The target is an acylphosphatase from Eubacteriales.

Target sequence: MVIRKHYYVDGRVQGVGFRYRAYYVAQNYGLTGYAINLDDGRVELEVQGEQALVDSFLDKVEEGHFIRIDSFEARSMPVNPDDNQFYID

Starting nanobody binder, numbered sequentially rather than by an antibody scheme: QVQLVESGGGLVQPGGSLRLSCAASGSISSLFLMGWYRQAPGKQRELVAHISISGYTNYADSVKGRFTISRDNAKNTVYLQMNSLKPEDTAVYYCNEVQYITSDDYTVRRRGEPSWGQGTQVTVSS

Co-folded model of the target and the binder:
């Protein structure tokens, strides 16, 4: 089942390779969406793809050596069937 | 750990109003998800309302439409405006950081341990 989720992620998540790690995981899992740094130090994500892979996404990103997720909030959102890439800003 | 101090409770007649305040001490300017809980005698503590740092709010069905949670990040304070109070609202009210919320549409997880204050008593009696 394909799902899409929006996240705000907080912790040691900027300047530590988080967005690059997110891109790498998304490519390996066939997920689409984006990762961007916010001015307040959080990372904003949208992640779309197979439910089991989306639900494991943040755990896989946190395997990055310097990454520590202290908290996140996630909301379900409509699938975008035209979305075909994962990009980082 | 962050210390949280609840205030604003009291004795009120049914239909009345109270405003609870939750002041935080220490460095808590980044409190992510805050909630108000209540515990009536002989009952389990229950989450009544919560508010995210982004301002997203949610309420238990029993208080929806009567209670309003808000936050003032500059003052590190969370409020609970309680209107149309009923005797079943009688309880000790606590504020705390919410560590975990899961629903069909919304999930929050936060690393850390909760720490409870003394609470503030709200009594609604005829």
């Amino acid at each position: 089942m394909v799902i899409r989720k929006h996240y705000y992620v907080d912790g040691r998540v900027q300047g530590v390779g988080f967005r690059y790690r997110a891109y790498y995981v998304a490519q390996n899992y066939g997920l689409t969406g984006y990762a961007i740094n916010l001015d307040d130090g959080r990372v904003e994500l949208e992640v779309q793809g197979e439910q089991a892979l989306v639900d494991s996404f943040l755990d896989k990103v946190e395997e990055g050596h310097f990454i520590r997720i202290d908290s996140f909030e996630a909301r379900s959102m409509p699938v975008n069937p035209d979305d075909n890439q994962f990009y980082i800003d | 750990q962050v210390q949280l101090v609840e205030s604003g409770g009291g004795l009120v007649q049914p239909g009345g109003s109270l405003r609870l305040s939750c002041a935080a001490s220490g460095s808590i300017s980044s409190l992510f998800l805050m909630g108000w809980y209540r515990q009536a005698p002989g009952k389990q503590r229950e989450l009544v309302a919560h508010i995210s740092i982004s301002g997203y709010t949610n309420y238990a069905d029993s208080v929806k439409g009567r209670f309003t949670i808000s936050r003032d990040n500059a003052k590190n304070t969370v409020y609970l405006q309680m209107n149309s109070l009923k005797p079943e609202d009688t309880a000790v009210y606590y504020c705390n950081e919410v560590q975990y919320i899961t629903s069909d549409d919304y999930t929050v997880r936060r690393r850390g341990e909760p720490s409870w204050g003394q609470g503030t008593q709200v009594t609604v009696s005829s």

Every structure and effect on binding below is a computed estimate, and none has been measured.

The first mutant, S54->P/Y106->A/R109->K, underperforms the starting binder in silico, and its pose is uncertain. In the parent, Y106 of CDR3 hydrogen-bonds to target E73 and lies against target R75, R109 rests on target F72, and S54 of CDR2 only grazes the surface. Alanine removes both ring and hydroxyl, a plausible cost, although the three edits cannot be separated.

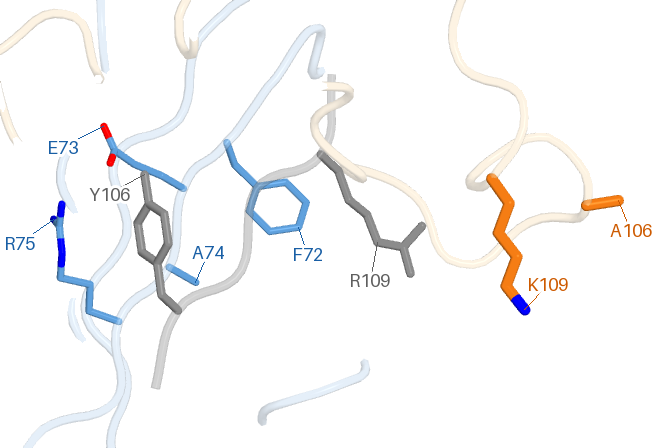
R109->K and Y106->A laid onto the parent's pose near target F72, E73, A74 and R75, with old side chains gray, new ones orange and target residues blue. In every panel, a dashed line is a polar contact in that particular model; the text goes by what most predictions agree on, which may be fewer bonds.

With R111->H alone, predicted binding is weaker. The parent's CDR3 arginine forms a salt bridge with E62 on a target helix and hydrogen-bonds to the backbone of target I69 and D70, despite the like charge of target R68 nearby. The mutant cannot be placed reliably, perhaps because histidine, shorter and mostly neutral, cannot reach and compensate the acid.

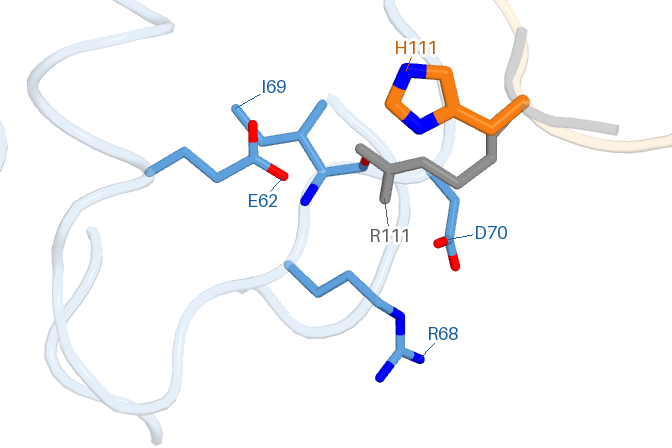
R111->H beside target E62, R68, I69 and D70.

S30->P/L33->V/S54->N is far superior by the score. Two CDR1 positions that had no steady contact now engage, P30 with target loop residue D40 and V33 with target E73. N54 lies against target Y8 and hydrogen-bonds to it, its amide reaching further than the serine hydroxyl. Binder I53 also gains contact with Y8, while binder V108 loosens from E73. The gain probably reflects CDR1 and CDR2 broadening an interface dominated by CDR3, though no single edit can be credited. This mutant becomes the parent.

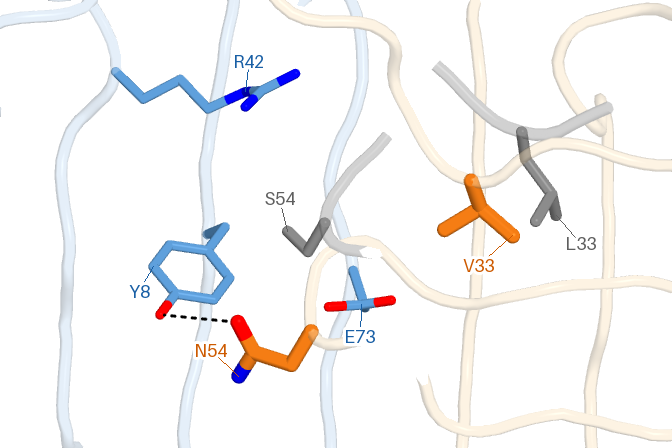
S54->N and L33->V with target Y8, R42 and E73.

Predicted binding is weaker for P30->K/I53->P/Y106->I. K30 only brushes target D10 and D40, despite its complementary charge. Proline at 53, which has no backbone NH, loses the isoleucine's backbone hydrogen bond to target E73 and its contact with target Y8. I106 still meets target R75 but gives up the tyrosine's hydrogen bond to E73. Any of these losses could contribute.

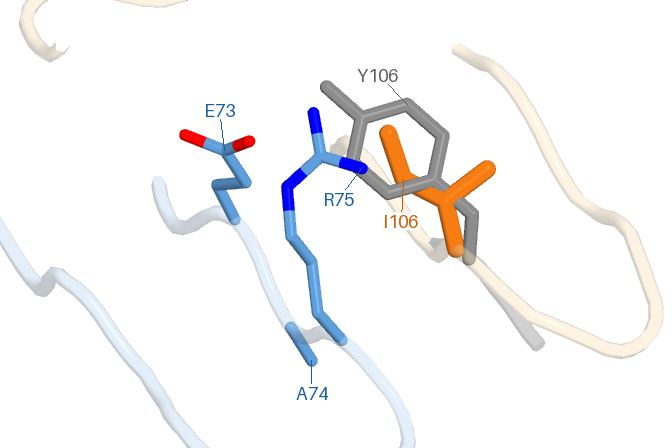
Y106->I near target E73, A74 and R75.

V33->D/N54->Q/V108->I underperforms by a wide margin in silico and yields no dependable pose. Aspartate puts a negative charge where valine touched the acidic target E73, and glutamine lengthens the side chain that hydrogen-bonds to target Y8. V108 has only marginal contact in the parent, so the other two edits seem the likelier causes.

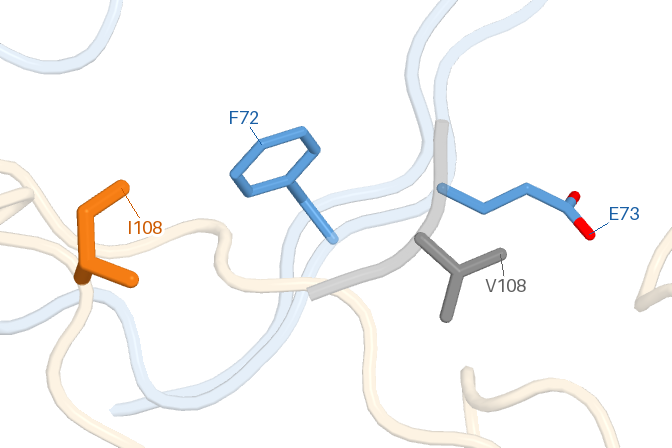
V108->I laid onto the parent's pose beside target F72 and E73.

F32->Y/S52->E/T107->F is far inferior by the score, with no trustworthy placement. In the parent, F32 of CDR1 lies against target S71 and F72, T107 of CDR3 also touches F72, and S52 of CDR2 skims target E73 and R75. All three replacements are larger and one brings an acid near E73, so crowding or repulsion may be responsible.

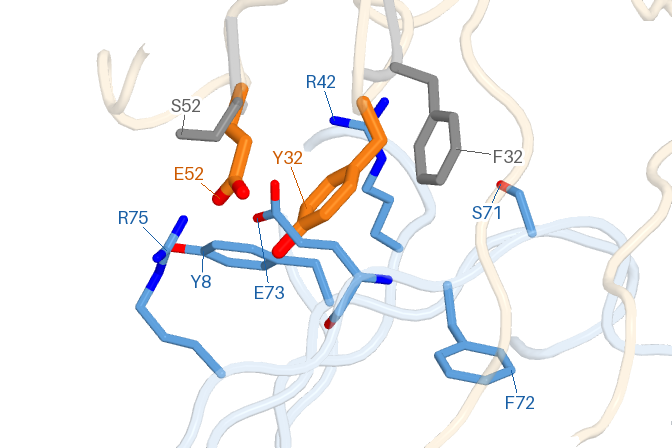
F32->Y and S52->E laid onto the parent's pose among target Y8, R42, S71, F72, E73 and R75.

The single edit T107->S makes predicted binding weaker. The backbone hydrogen bond to target A74 survives, but the contact with target F72 disappears. Serine lacks threonine's methyl group, which suggests that even this small nonpolar contact matters. Threonine's branching may also favor the extended backbone needed to pair with a target strand.

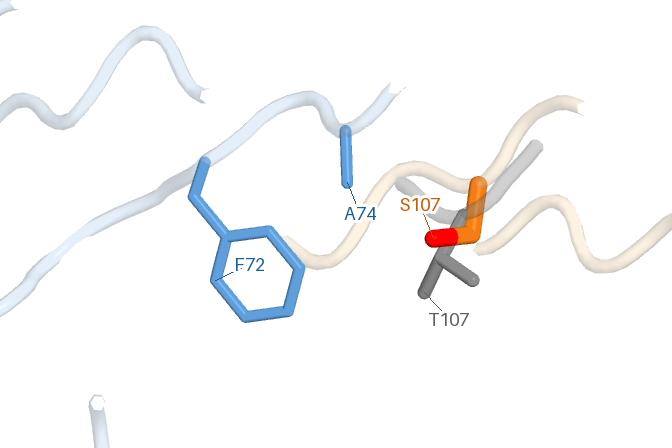
T107->S next to target F72 and A74.

For P30->M/Y56->L/Y106->F, predicted binding is much weaker and the pose is unresolved. The edits replace the proline against target D40, remove the CDR2 ring against target R75, and delete the hydroxyl suited to bonding with target E73. Aromatic faces sit well against arginine, so losing Y56 could matter as much as altering Y106.

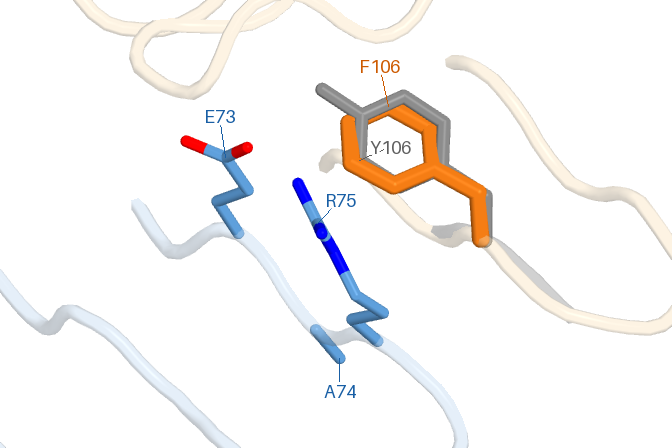
Y106->F near target E73, A74 and R75.

V33->R, on its own, falls far short of the parent in silico. Valine rests against target E73, and an arginine might be expected to pair with that acid, yet no reliable complex emerges. Together with the earlier aspartate mutant, this hints that the position suits a compact nonpolar side chain more than a charge of either sign.

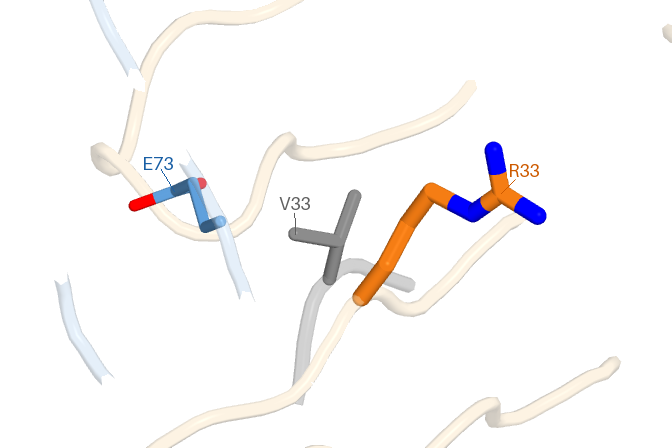
V33->R laid onto the parent's pose by target E73.

N54->L is inferior by the score. Leucine, similar in size to asparagine, still lies against target Y8 but cannot hydrogen-bond to it. Because the edit is isolated, it supports the inference that the amide contributes something beyond filling space.

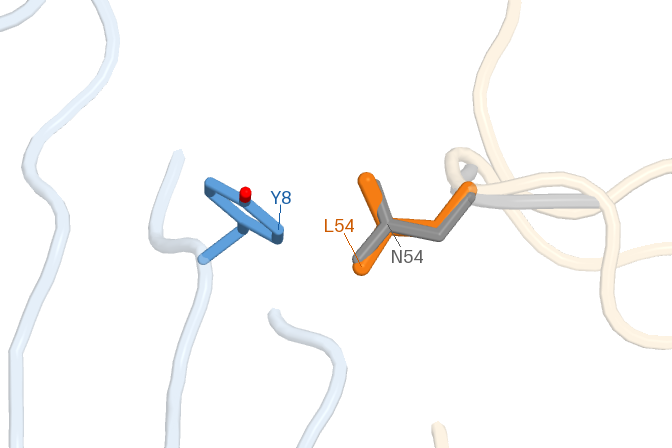
N54->L beside target Y8.

Predicted binding becomes much weaker with R109->Q. In this parent, R109 forms a salt bridge with target D59, rests on target F72 and pairs with its backbone. The mutant has no settled pose. Glutamine gives up both the charge and some of the surface that can cover a phenyl ring, and this result alone does not show which matters.

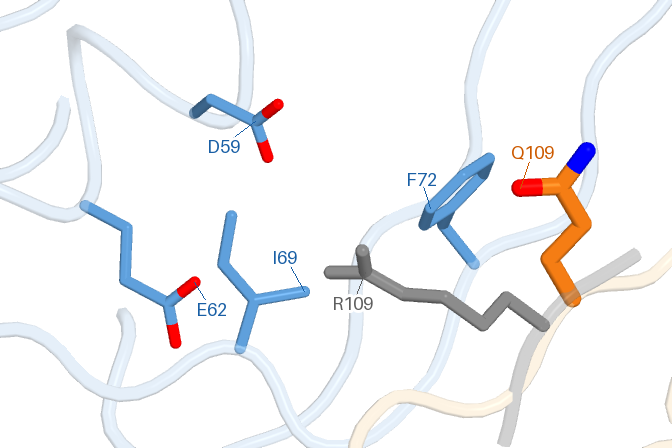
R109->Q with target D59, E62, I69 and F72.

R109->Y outperforms the parent in silico. Tyrosine keeps the backbone hydrogen bond and the side-chain contact with target F72, while the salt bridge to target D59 is lost and binder R111 gains one with target D70. Positive charge at 109 therefore appears dispensable. A broad, flat side chain against F72 may count for more, which would also fit the glutamine result. Y109 is carried forward in the new parent.

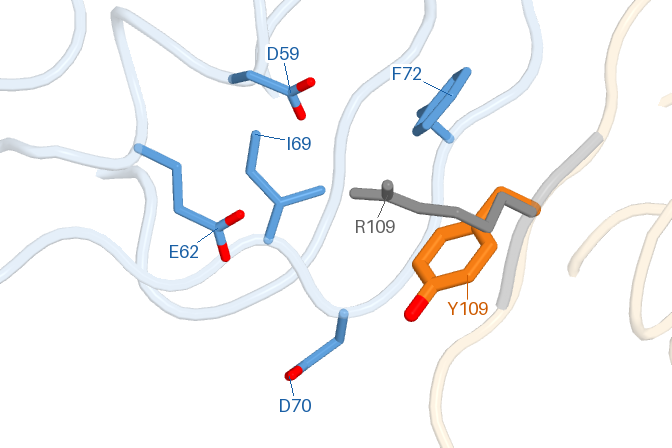
R109->Y with target D59, E62, I69, D70 and F72.

D105->L/V108->I/R111->N, all in CDR3, is far inferior by the score, and its position on the target is undetermined. The parent's D105 bonds to target S76 through the backbone, and V108 hardly reaches the target. Asparagine cannot reproduce the salt bridges of R111 to target E62 and D70, making that edit a likely, though unisolated, cause.

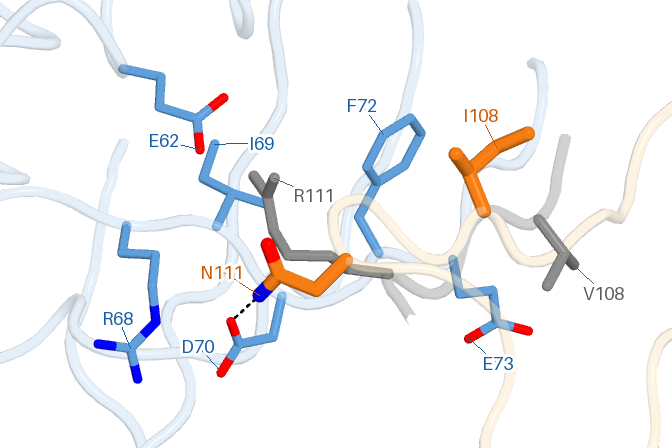
R111->N and V108->I near target E62, R68, I69, D70, F72 and E73.

With L31->I/N54->T/Y106->M, predicted binding is much weaker and no convincing pose is found. L31 of CDR1 only grazes target R42 in the parent. The other edits disturb two hydrogen-bonding positions: threonine may be too short to reach target Y8, and methionine has no hydroxyl for target E73.

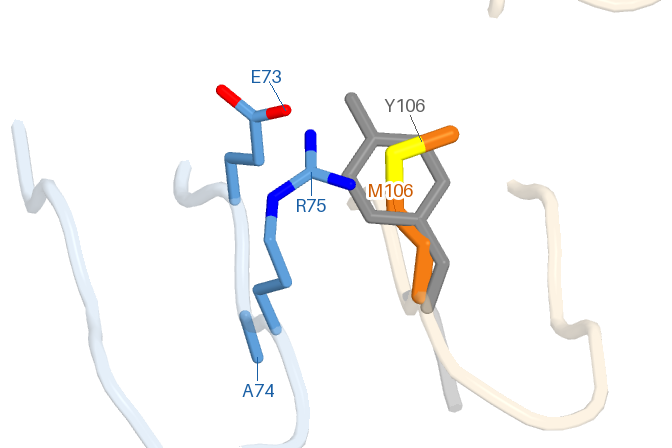
Y106->M near target E73, A74 and R75.

Y109->M underperforms in silico. Methionine retains both the backbone bond and the contact with target F72, but elsewhere binder I53 loses contact with target Y8 and E73, and binder R111 loses its salt bridge to target D70. A rigid ring may hold the whole binder in register better than a flexible chain does.

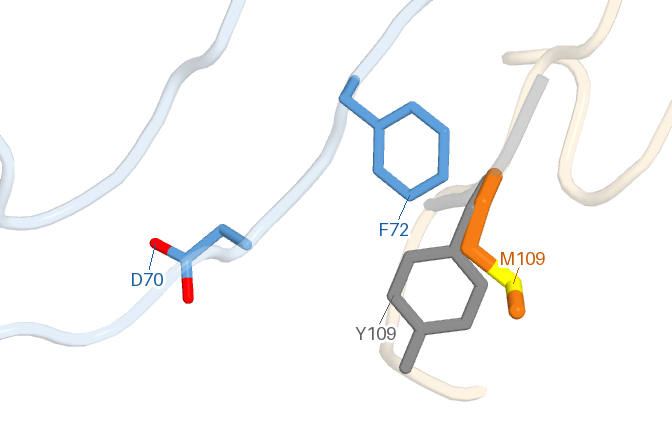
Y109->M beside target D70 and F72.

The mutant L31->I/F32->Y/Y106->R is far inferior by the score and cannot be positioned with confidence. It alters the light touch on target R42 and adds a hydroxyl to the ring against target S71 and F72. Arginine at 106 could in principle pair with target E73, but would also approach the positive target R75. Which edit dominates is unknown.

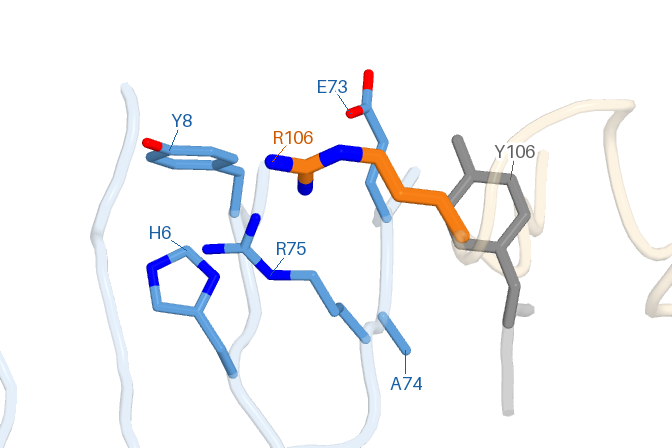
Y106->R among target H6, Y8, E73, A74 and R75.

D105->H gives weaker predicted binding. Both residues make the same backbone hydrogen bond to target S76, so the contacts do not explain the difference. An effect of aspartate on loop shape or overall charge is possible.

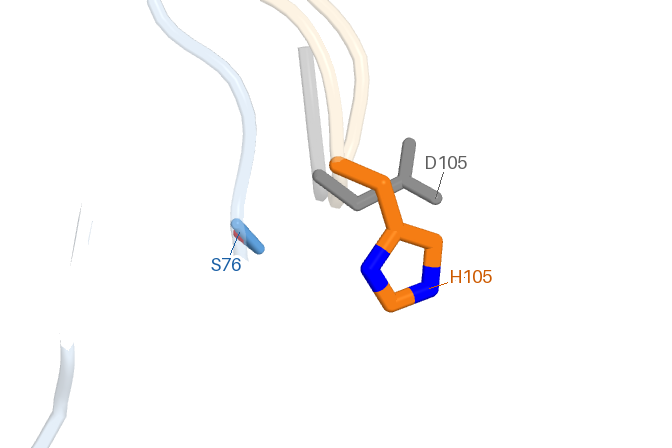
D105->H next to target S76.

D105->L/Y106->F/R111->I underperforms heavily in silico, leaving no credible pose. All three CDR3 edits exchange polar groups for nonpolar ones. Leucine could still bond to the backbone of target S76, but phenylalanine lacks the hydroxyl for target E73, and isoleucine cannot form salt bridges with target E62 and D70. Added hydrophobicity is presumably a poor substitute on so charged a surface.

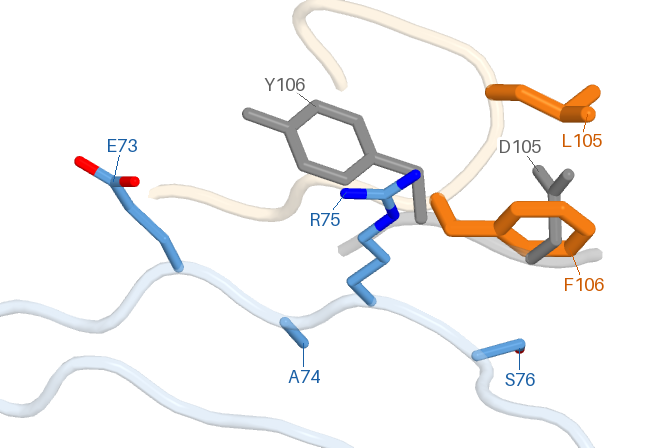
Y106->F and D105->L near target E73, A74, R75 and S76.

The best design overall carries S30->P/L33->V/S54->N/R109->Y. Its predicted binding is much stronger than that of the starting binder, and its interface is modelled with confidence.

Its sequence is: QVQLVESGGGLVQPGGSLRLSCAASGSISPLFVMGWYRQAPGKQRELVAHISINGYTNYADSVKGRFTISRDNAKNTVYLQMNSLKPEDTAVYYCNEVQYITSDDYTVYRRGEPSWGQGTQVTVSS

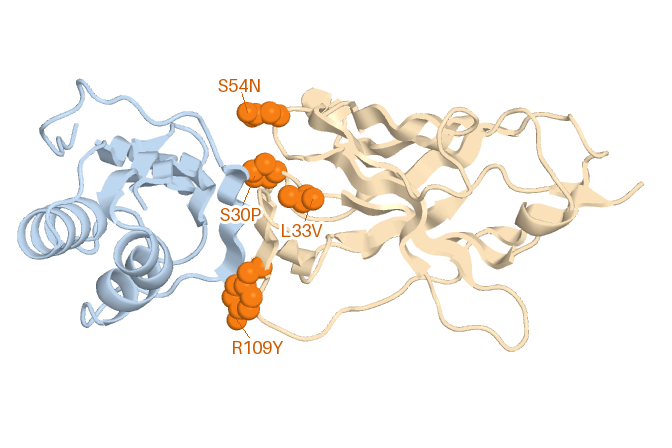
The final complex, with the target pale blue, the binder pale orange and side chains that differ from the start shown as orange spheres.

The predictions favor a binder whose CDR3 runs along the target strand from D70 to S76, with binder positions 105, 107, 109 and 111 making backbone hydrogen bonds to S76, A74, F72 and D70, respectively. Single edits support aspartate at 105, threonine at 107 and an aromatic ring at 109, the last two against target F72, and a long, positive arginine at 111 for target E62 and D70. Tyrosine at 106 suits target E73 and R75, although it is only ever changed alongside other residues.

Beyond CDR3, the predictions favor a compact nonpolar residue at binder position 33 against target E73 and a hydrogen-bonding asparagine at 54 for target Y8. Binder P30, F32, I53 and Y56 supply further contacts whose individual worth is untested. They disfavor charge at 33, glutamine or methionine at 109, trimming the methyl from 107, and removing the polar groups that meet target Y8, E62, D70 and E73.